# Side-chain replacements in a minibinder against a VOC domain-containing protein

The target is a VOC domain-containing protein.

Target sequence: MKIPVKRLDHVQICIPFGAEDEARAFYTDLLGFMEIEKPDSLKANGGLWYQVGDIELHIGVEDRDGYNSKSHPAFEVENIDEVRRYLEENGVPTKDEKPIPGVKRFSFRDPFHNRIEFLSKS

Starting binder sequence: QRNFKLNYTRWTEGQLEFEAEQYSRIAEGIRRLLAKGGLSREEREYAEFLAEAFQIFHDAARAQIRRLNQ

Modelled complex:
């Protein structure tokens, strides 16, 4: 059987227990992602939900110790050179990634060490 | 005005050190932008709030680091 996938619906990344306000300052206030309400049945779990383009980003909560993973979501953005400058100017270092023909891209880390990639296709 | 609910008690010292450095870097970057000028009144007020927020997060993380080292 070939699994008949329709689309990517959402992606989850995680933050440590008790870090929702710090995450909101980064993702809502600095990055400008649109926070959406979680279903009432899931509110006790903590975390945050965002609408990002045509998918959702879910910020889950878990205990962490020494987190450092290569795992990351990647988002296509407009005006990528301006976006990169914005991040750098606001104290968020960015890193070049290996070149892919026809793609500009870079990565950065959120305050919790989650890796995030932004890209633009030509 | 929103009160932050900060809880670092389940973090390791290494995670706290990384966070504190990131919060300080972000707050300092925003303050540097404010000092350059050229922001609208609304943009300036928003940036001032955000720089203060990241400063508060930094100070709370450093306080927890000190508690772990006692």
């Amino acid at each position: 059987m070939k699994i008949p996938v329709k689309r990517l619906d959402h992606v989850q990344i995680c933050i440590p227990f008790g870090a929702e306000d710090e995450a909101r300052a980064f993702y809502t206030d600095l990055l400008g992602f649109m926070e959406i309400e979680k279903p009432d049945s899931l509110k006790a779990n903590g975390g945050l939900w965002y609408q990002v383009g045509d998918i959702e980003l879910h910020i889950g909560v878990e205990d962490r110790d020494g987190y450092n993973s290569k795992s990351h979501p990647a988002f296509e953005v407009e005006n990528i050179d301006e976006v990169r400058r914005y991040l750098e100017e606001n104290g968020v270092p960015t890193k070049d990634e290996k070149p892919i023909p026809g793609v500009k891209r870079f990565s950065f880390r959120d305050p919790f060490h989650n890796r995030i990639e932004f890209l633009s296709k030509s | 005005q929103r009160n932050f609910k900060l809880n670092y008690t389940r973090w390791t010292e290494g995670q706290l050190e990384f966070e504190a450095e990131q919060y300080s870097r972000i707050a300092e970057g925003i303050r540097r932008l404010l000092a350059k000028g050229g922001l609208s009144r609304e943009e300036r007020e928003y940036a001032e709030f955000l720089a203060e927020a990241f400063q508060i997060f930094h100070d709370a993380a450093r306080a927890q680091i000190r508690r772990l080292n006692q």

All structures here are computed models, and every effect on binding is predicted from their scores rather than measured.

## The first helix beside target Pro111 and Phe112

Trial 1 changes binder glutamate 19 to asparagine. In the starting design, our first parent, this first-helix glutamate rests against target Phe112. The variant is far superior by the score and becomes the parent. Asn19 keeps that contact and adds a hydrogen bond to the backbone of target Pro111. The bond may help, but so may simply removing a negative charge from beside an aromatic ring on a rather acidic surface.

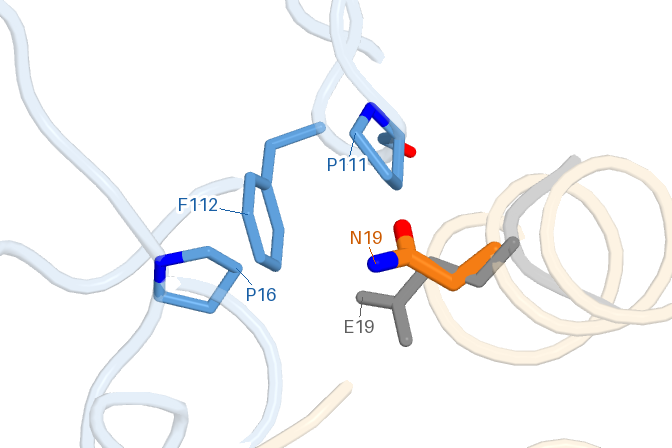
Binder glutamate 19 to asparagine near target Pro111 and Phe112, with the old side chain gray, the new one orange and target residues blue. The close-ups each come from a single predicted structure, whose polar contacts are dashed; the text goes by what most predictions agree on, which may be fewer bonds.

## Around the target helix from Asp21 to Leu30

Trial 2 pairs leucine 6 to threonine with phenylalanine 57 to leucine. Leu6, in the binder's N-terminal loop, lies against target Glu22, while Phe57, in its second helix, covers target Glu22 and Ala25. By the score, the pair is far inferior. Thr6 only grazes the target, Leu57 no longer reaches Ala25, and binder Tyr8 and Thr12 lose contacts too. Both side chains shrink, which probably loosens the packing around Glu22, though their shares cannot be separated.

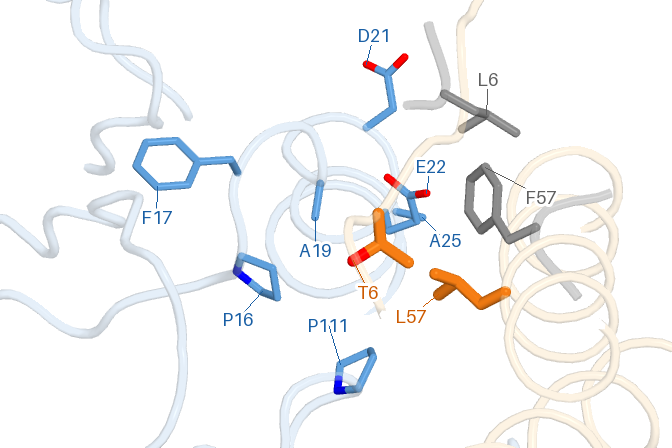
Binder leucine 6 to threonine and phenylalanine 57 to leucine, near target Ala19, Glu22 and Ala25.

In trial 3, the replacements are threonine 12 to lysine and phenylalanine 54 to tryptophan. The binder's loop residue Thr12 touches and hydrogen-bonds to target Asp65, and its second-helix Phe54 sits on target Ala25 and Phe26. The result is far inferior by the score, with no reliable model of the complex. A lost hydrogen bond or crowding by the larger ring could be responsible.

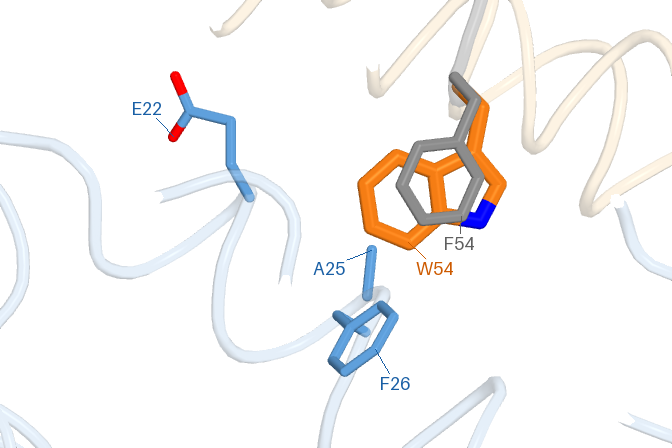
Binder phenylalanine 54 to tryptophan, overlaid on the parent's pose beside target Glu22, Ala25 and Phe26.

Trial 4 combines phenylalanine 54 to tryptophan with phenylalanine 57 to asparagine, altering both binder rings that meet target Ala25. This variant scores as far inferior and cannot be placed on the target with confidence. Enlarging one ring while trading its neighbor for a small amide plausibly spoils a close nonpolar fit.

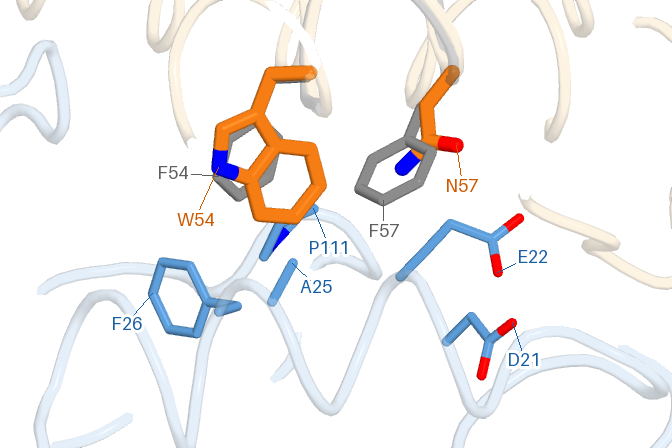
Binder phenylalanine 54 to tryptophan and phenylalanine 57 to asparagine, laid onto the parent's pose near target Glu22, Ala25 and Phe26.

Trial 5 takes arginine 10 to aspartate and phenylalanine 57 to tyrosine. Binder Arg10, in the loop, leans on target Phe17 and forms a salt bridge with target Asp63, while Phe57 contacts target Glu22 and Ala25. The score puts the variant far below the parent, and its binding position is uncertain. Reversing the charge beside Asp63 could turn attraction into repulsion, but the tyrosine may also contribute.

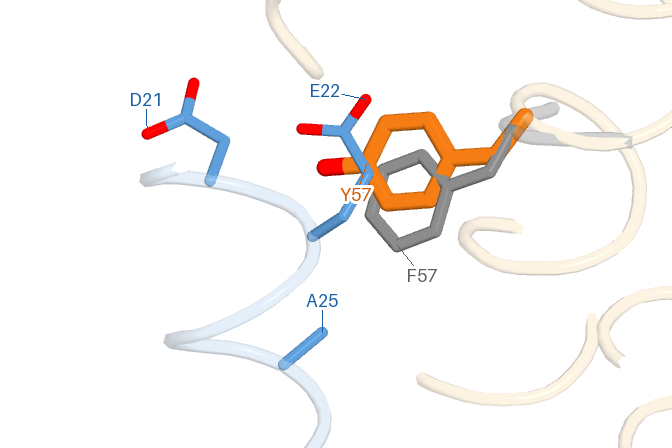
Binder phenylalanine 57 to tyrosine, superimposed on the parent's pose with target Asp21, Glu22 and Ala25.

Trial 6 makes phenylalanine 57 to tyrosine alone, adding just a hydroxyl to the ring over target Glu22 and Ala25. It too is far inferior by the score, again without a dependable pose. The site may have no room or suitable partner for a polar group. Since tyrosine suffices for a large loss, trial 5 says little about binder Arg10.

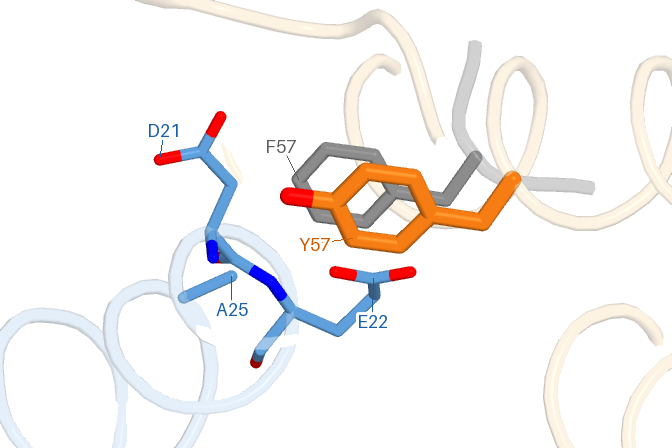
Binder phenylalanine 57 to tyrosine beside target Asp21, Glu22 and Ala25.

Trial 7 involves both binder helices, with isoleucine 26 to serine and leucine 50 to arginine. Ile26 nestles against target Phe26 and Val92, and Leu50 against target Asp29 and Leu30. The combination proves far inferior by the score, and no convincing complex emerges. Losing hydrophobic packing at either position, or both, is a likely cause. The Asn19 design remains the parent.

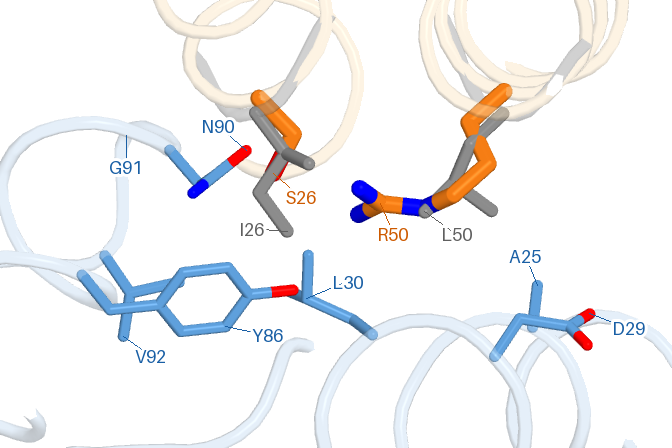
Binder isoleucine 26 to serine and leucine 50 to arginine, overlaid on the parent's pose near target Asp29, Leu30 and Val92.

## The edges at target Pro93 and Asp29

Trial 8 changes arginine 25 to methionine in the binder's first helix, where the arginine lies along target Gly91 and Pro93. The two designs are about level by the score, so the parent stays. Met25 packs against Pro93 only, suggesting that neither the positive charge nor the Gly91 contact adds much.

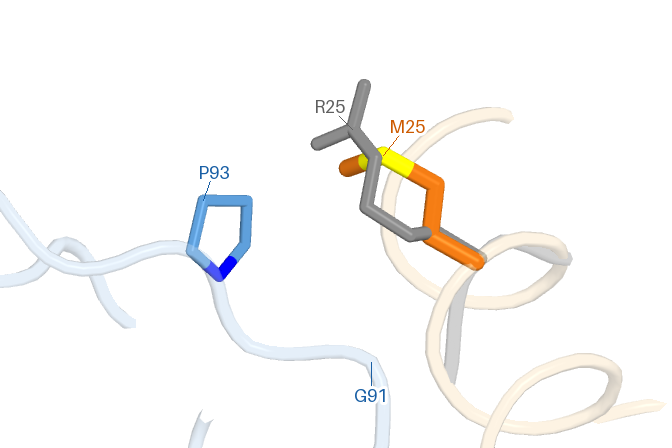
Binder arginine 25 to methionine next to target Gly91 and Pro93.

Trial 9 joins asparagine 19 to alanine with tyrosine 46 to arginine. Binder Asn19 touches target Phe112 and bonds to the Pro111 backbone. Tyr46, in the second helix, rests on target Asp29 and hydrogen-bonds to its side chain and backbone. This variant is superior by the score, and both replacements pass into the new parent.

Ala19 merely brushes Pro111, and Arg46 keeps only the backbone bond to Asp29. Elsewhere, binder Phe18 gains contact with target Arg109 and binder Ile26 with target Leu30, while binder Thr12 loses its bond to target Asp65. Arginine may complement the acidic surface, or alanine may let the first helix settle closer, but neither can be credited alone. The Asn19 hydrogen bond appears dispensable here.

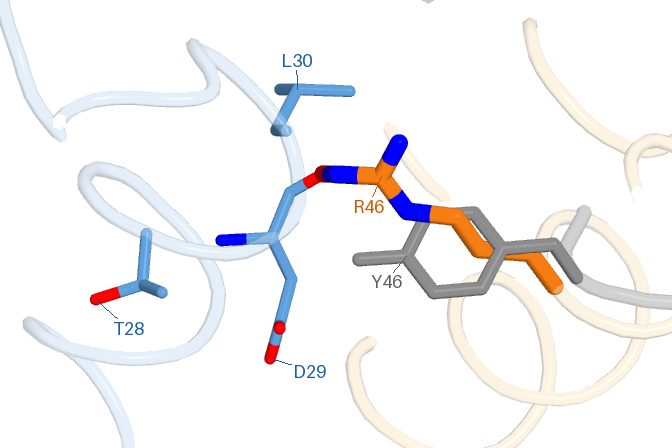
Binder tyrosine 46 to arginine beside target Thr28, Asp29 and Leu30.

## The aromatic side chains around target Glu22

Trial 10 changes binder phenylalanine 57 to histidine, over target Glu22 and Ala25. Against the new parent it is far inferior by the score. His57 touches target Asp21 and Glu22 but leaves Ala25. Binder Gly14 and Gln15 gain backbone hydrogen bonds to target Tyr67, while binder Leu6 and Phe18 lose their respective contacts with target Glu22 and Arg109. A smaller, more polar ring probably covers the Ala25 methyl group poorly.

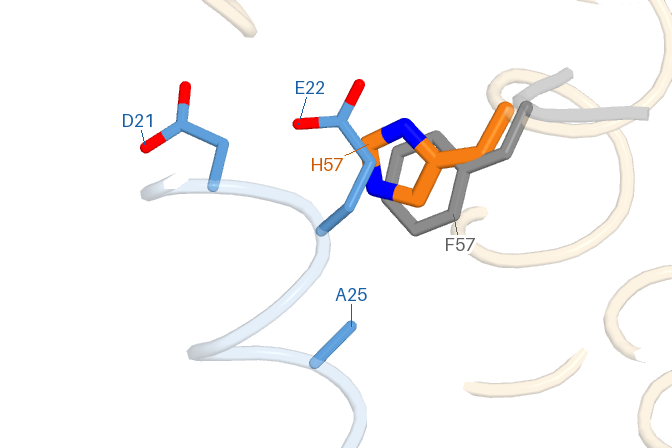
Binder phenylalanine 57 to histidine near target Asp21, Glu22 and Ala25.

Trial 11 makes phenylalanine 57 to histidine together with phenylalanine 54 to tyrosine, at the ring that lies on target Ala25 and Phe26. The outcome is far inferior by the score, with no trustworthy pose. Histidine already causes a large loss alone, so the effect of Tyr54 remains unknown.

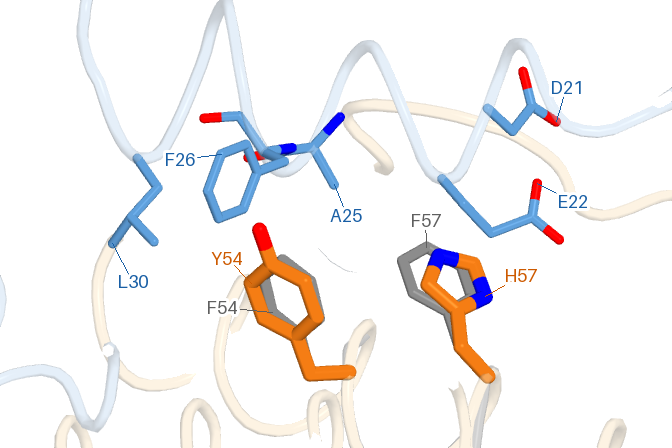
Binder phenylalanine 54 to tyrosine and phenylalanine 57 to histidine, laid onto the parent's pose by target Glu22, Ala25 and Phe26.

In trial 12, tyrosine 8 to alanine trims a binder loop residue that packs against target Glu22 and hydrogen-bonds to it. The variant is inferior by the score. Ala8 makes no lasting contact, and binder Phe4 and Lys5 both let go of target Asp21, which binder Phe57 now touches. The tyrosine therefore seems to steady the neighboring loop as well as holding Glu22.

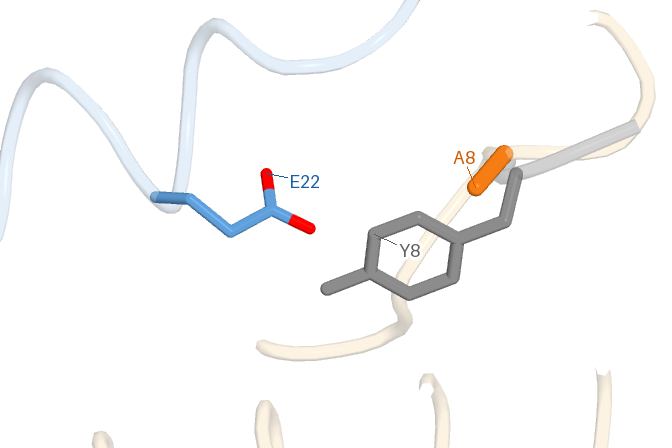
Binder tyrosine 8 to alanine opposite target Glu22.

## The helices along target Pro93, Pro111 and Asp29

Trial 13 brings arginine 2 to alanine and arginine 25 to phenylalanine. In this parent, binder Arg2 has no stable target contact, and Arg25 lies on target Gly91 and Pro93. The score is essentially unchanged, and neither replacement is kept. Ala2 stays free of the target and Phe25 rests on Pro93, consistent with two tolerant positions.

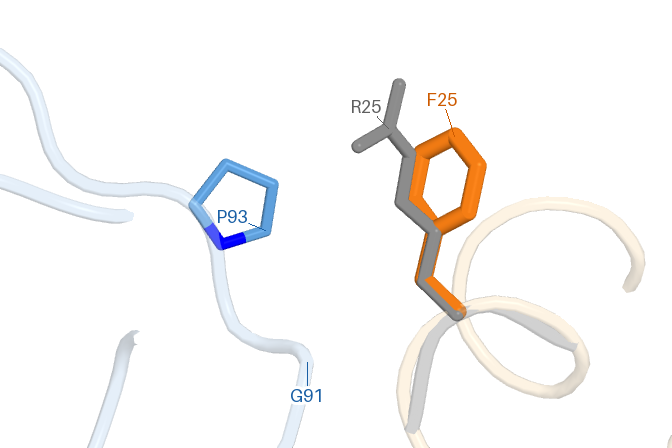
Binder arginine 25 to phenylalanine beside target Gly91 and Pro93.

Trial 14 changes glutamine 22 to alanine, where the binder's first helix meets target Pro111. By the score it is comparable to the parent, which is retained. Ala22 still reaches Pro111, so the useful contact probably comes from the part of the side chain nearest the backbone.

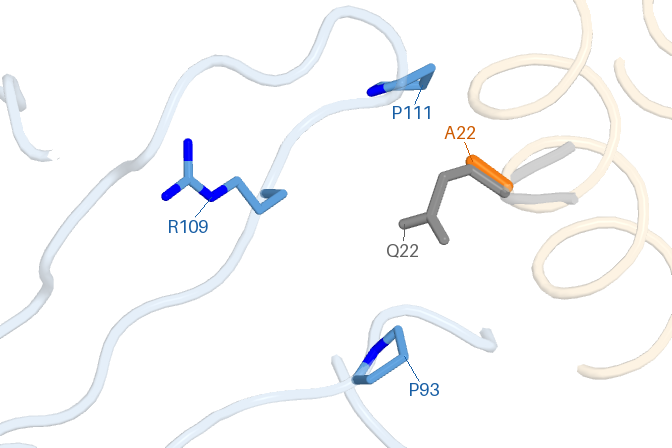
Binder glutamine 22 to alanine among target Pro93, Arg109 and Pro111.

Trial 15 takes leucine 50 to glutamate, at a second-helix position lying against target Asp29. This is far inferior by the score. The modelled binder adopts a different pose, in which Glu50 packs and forms a salt bridge with target Arg109 and hydrogen-bonds to target His113. Repulsion from Asp29 and the loss of a nonpolar side chain likely disfavor the original arrangement. New polar contacts can thus be a symptom of a displaced binder.

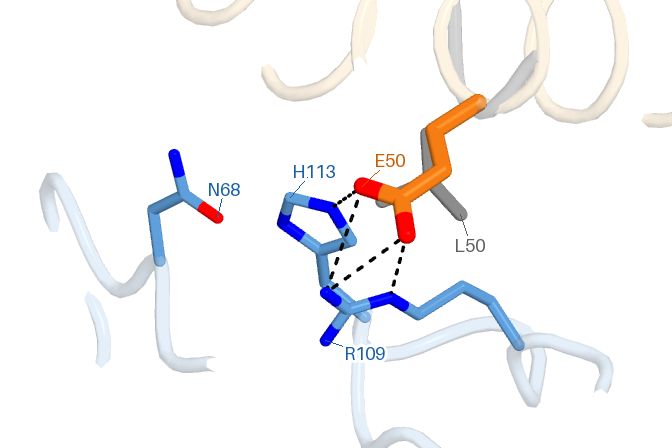
Binder leucine 50 to glutamate, with the parent laid onto the new pose near target Asn68, Arg109 and His113.

Trial 16 couples glycine 29 to glutamine with phenylalanine 57 to glutamine. Binder Gly29, in the first helix, skims target Glu89, Asn90 and Gly91, while Phe57 covers target Glu22 and Ala25. The variant comes out far inferior by the score, and its placement is unresolved. Losing the ring could explain this, given the other replacements at 57, although crowding at position 29 is also possible.

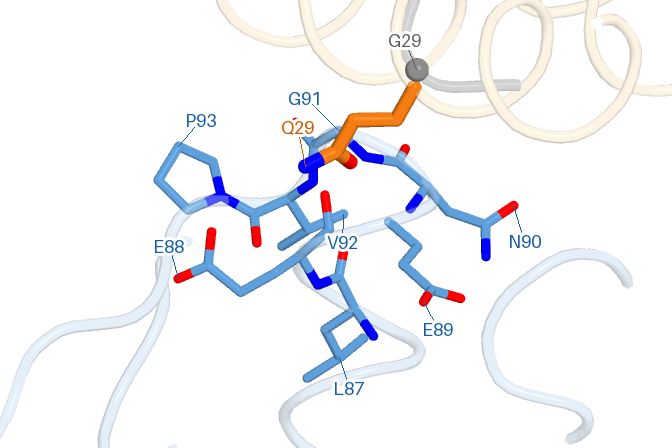
Binder glycine 29 to glutamine, superimposed on the parent's pose beside target Glu89, Asn90 and Gly91.

Trial 17, arginine 25 to glutamate, reverses the binder's charge over target Gly91 and Pro93. The score shows no real difference, and the parent stands. Glu25 makes only glancing contact with target Asn90, Gly91 and Pro93. Meanwhile binder Ala19 settles on target Pro111, and binder Gln22 bonds to the backbone of target Arg109. These gains may offset a small loss, or position 25 may simply matter little.

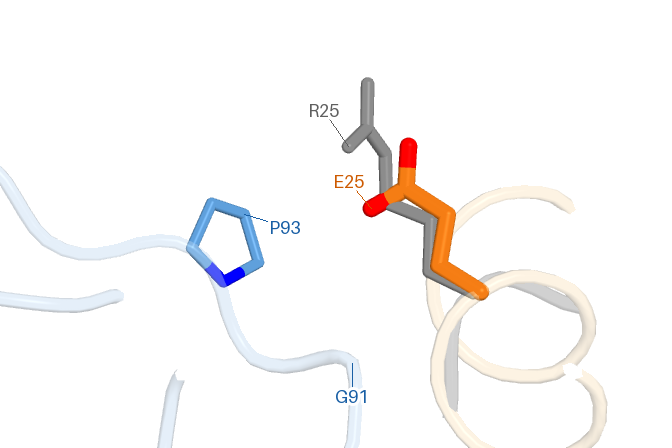
Binder arginine 25 to glutamate next to target Gly91 and Pro93.

## The whole interface

The best design is the trial 9 variant, far superior to the start by the score and with a confidently predicted interface. Its net replacements are glutamate 19 to alanine and tyrosine 46 to arginine.

Final binder sequence: QRNFKLNYTRWTEGQLEFAAEQYSRIAEGIRRLLAKGGLSREERERAEFLAEAFQIFHDAARAQIRRLNQ

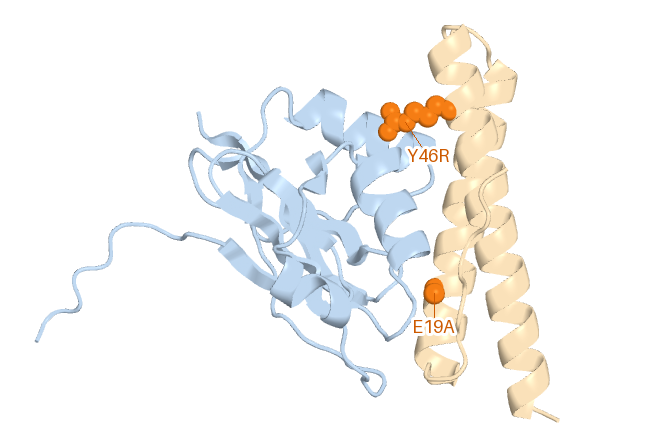
The final complex, with the target pale blue, the binder pale orange and side chains that differ from the start as orange spheres.

The predictions favor a nonpolar face against the target helix from Asp21 to Leu30. The clearest requirements are phenylalanine at binder position 57, where even tyrosine or histidine is costly, and a hydrophobic residue such as leucine rather than an acid at 50. Binder Phe54 and Ile26 also look worth keeping, although they are only replaced alongside other residues.

In the binder's loop, the models favor Tyr8 against target Glu22. Binder Arg10 pairs with target Asp63, and binder Trp11, Phe18 and Tyr23 supply aromatic packing around target Pro111 and Phe112, but their individual contributions are untested. Position 19 does better with a small, neutral side chain than with glutamate, and Arg46 beside target Asp29 is favored in combination with Ala19. Binder position 22 accepts alanine, and 25 accepts either charge or a nonpolar group.

For predicted binding, the things to avoid are negative charge at binder positions 19 and 50, a polar side chain at 57, and cutting Tyr8 back to alanine.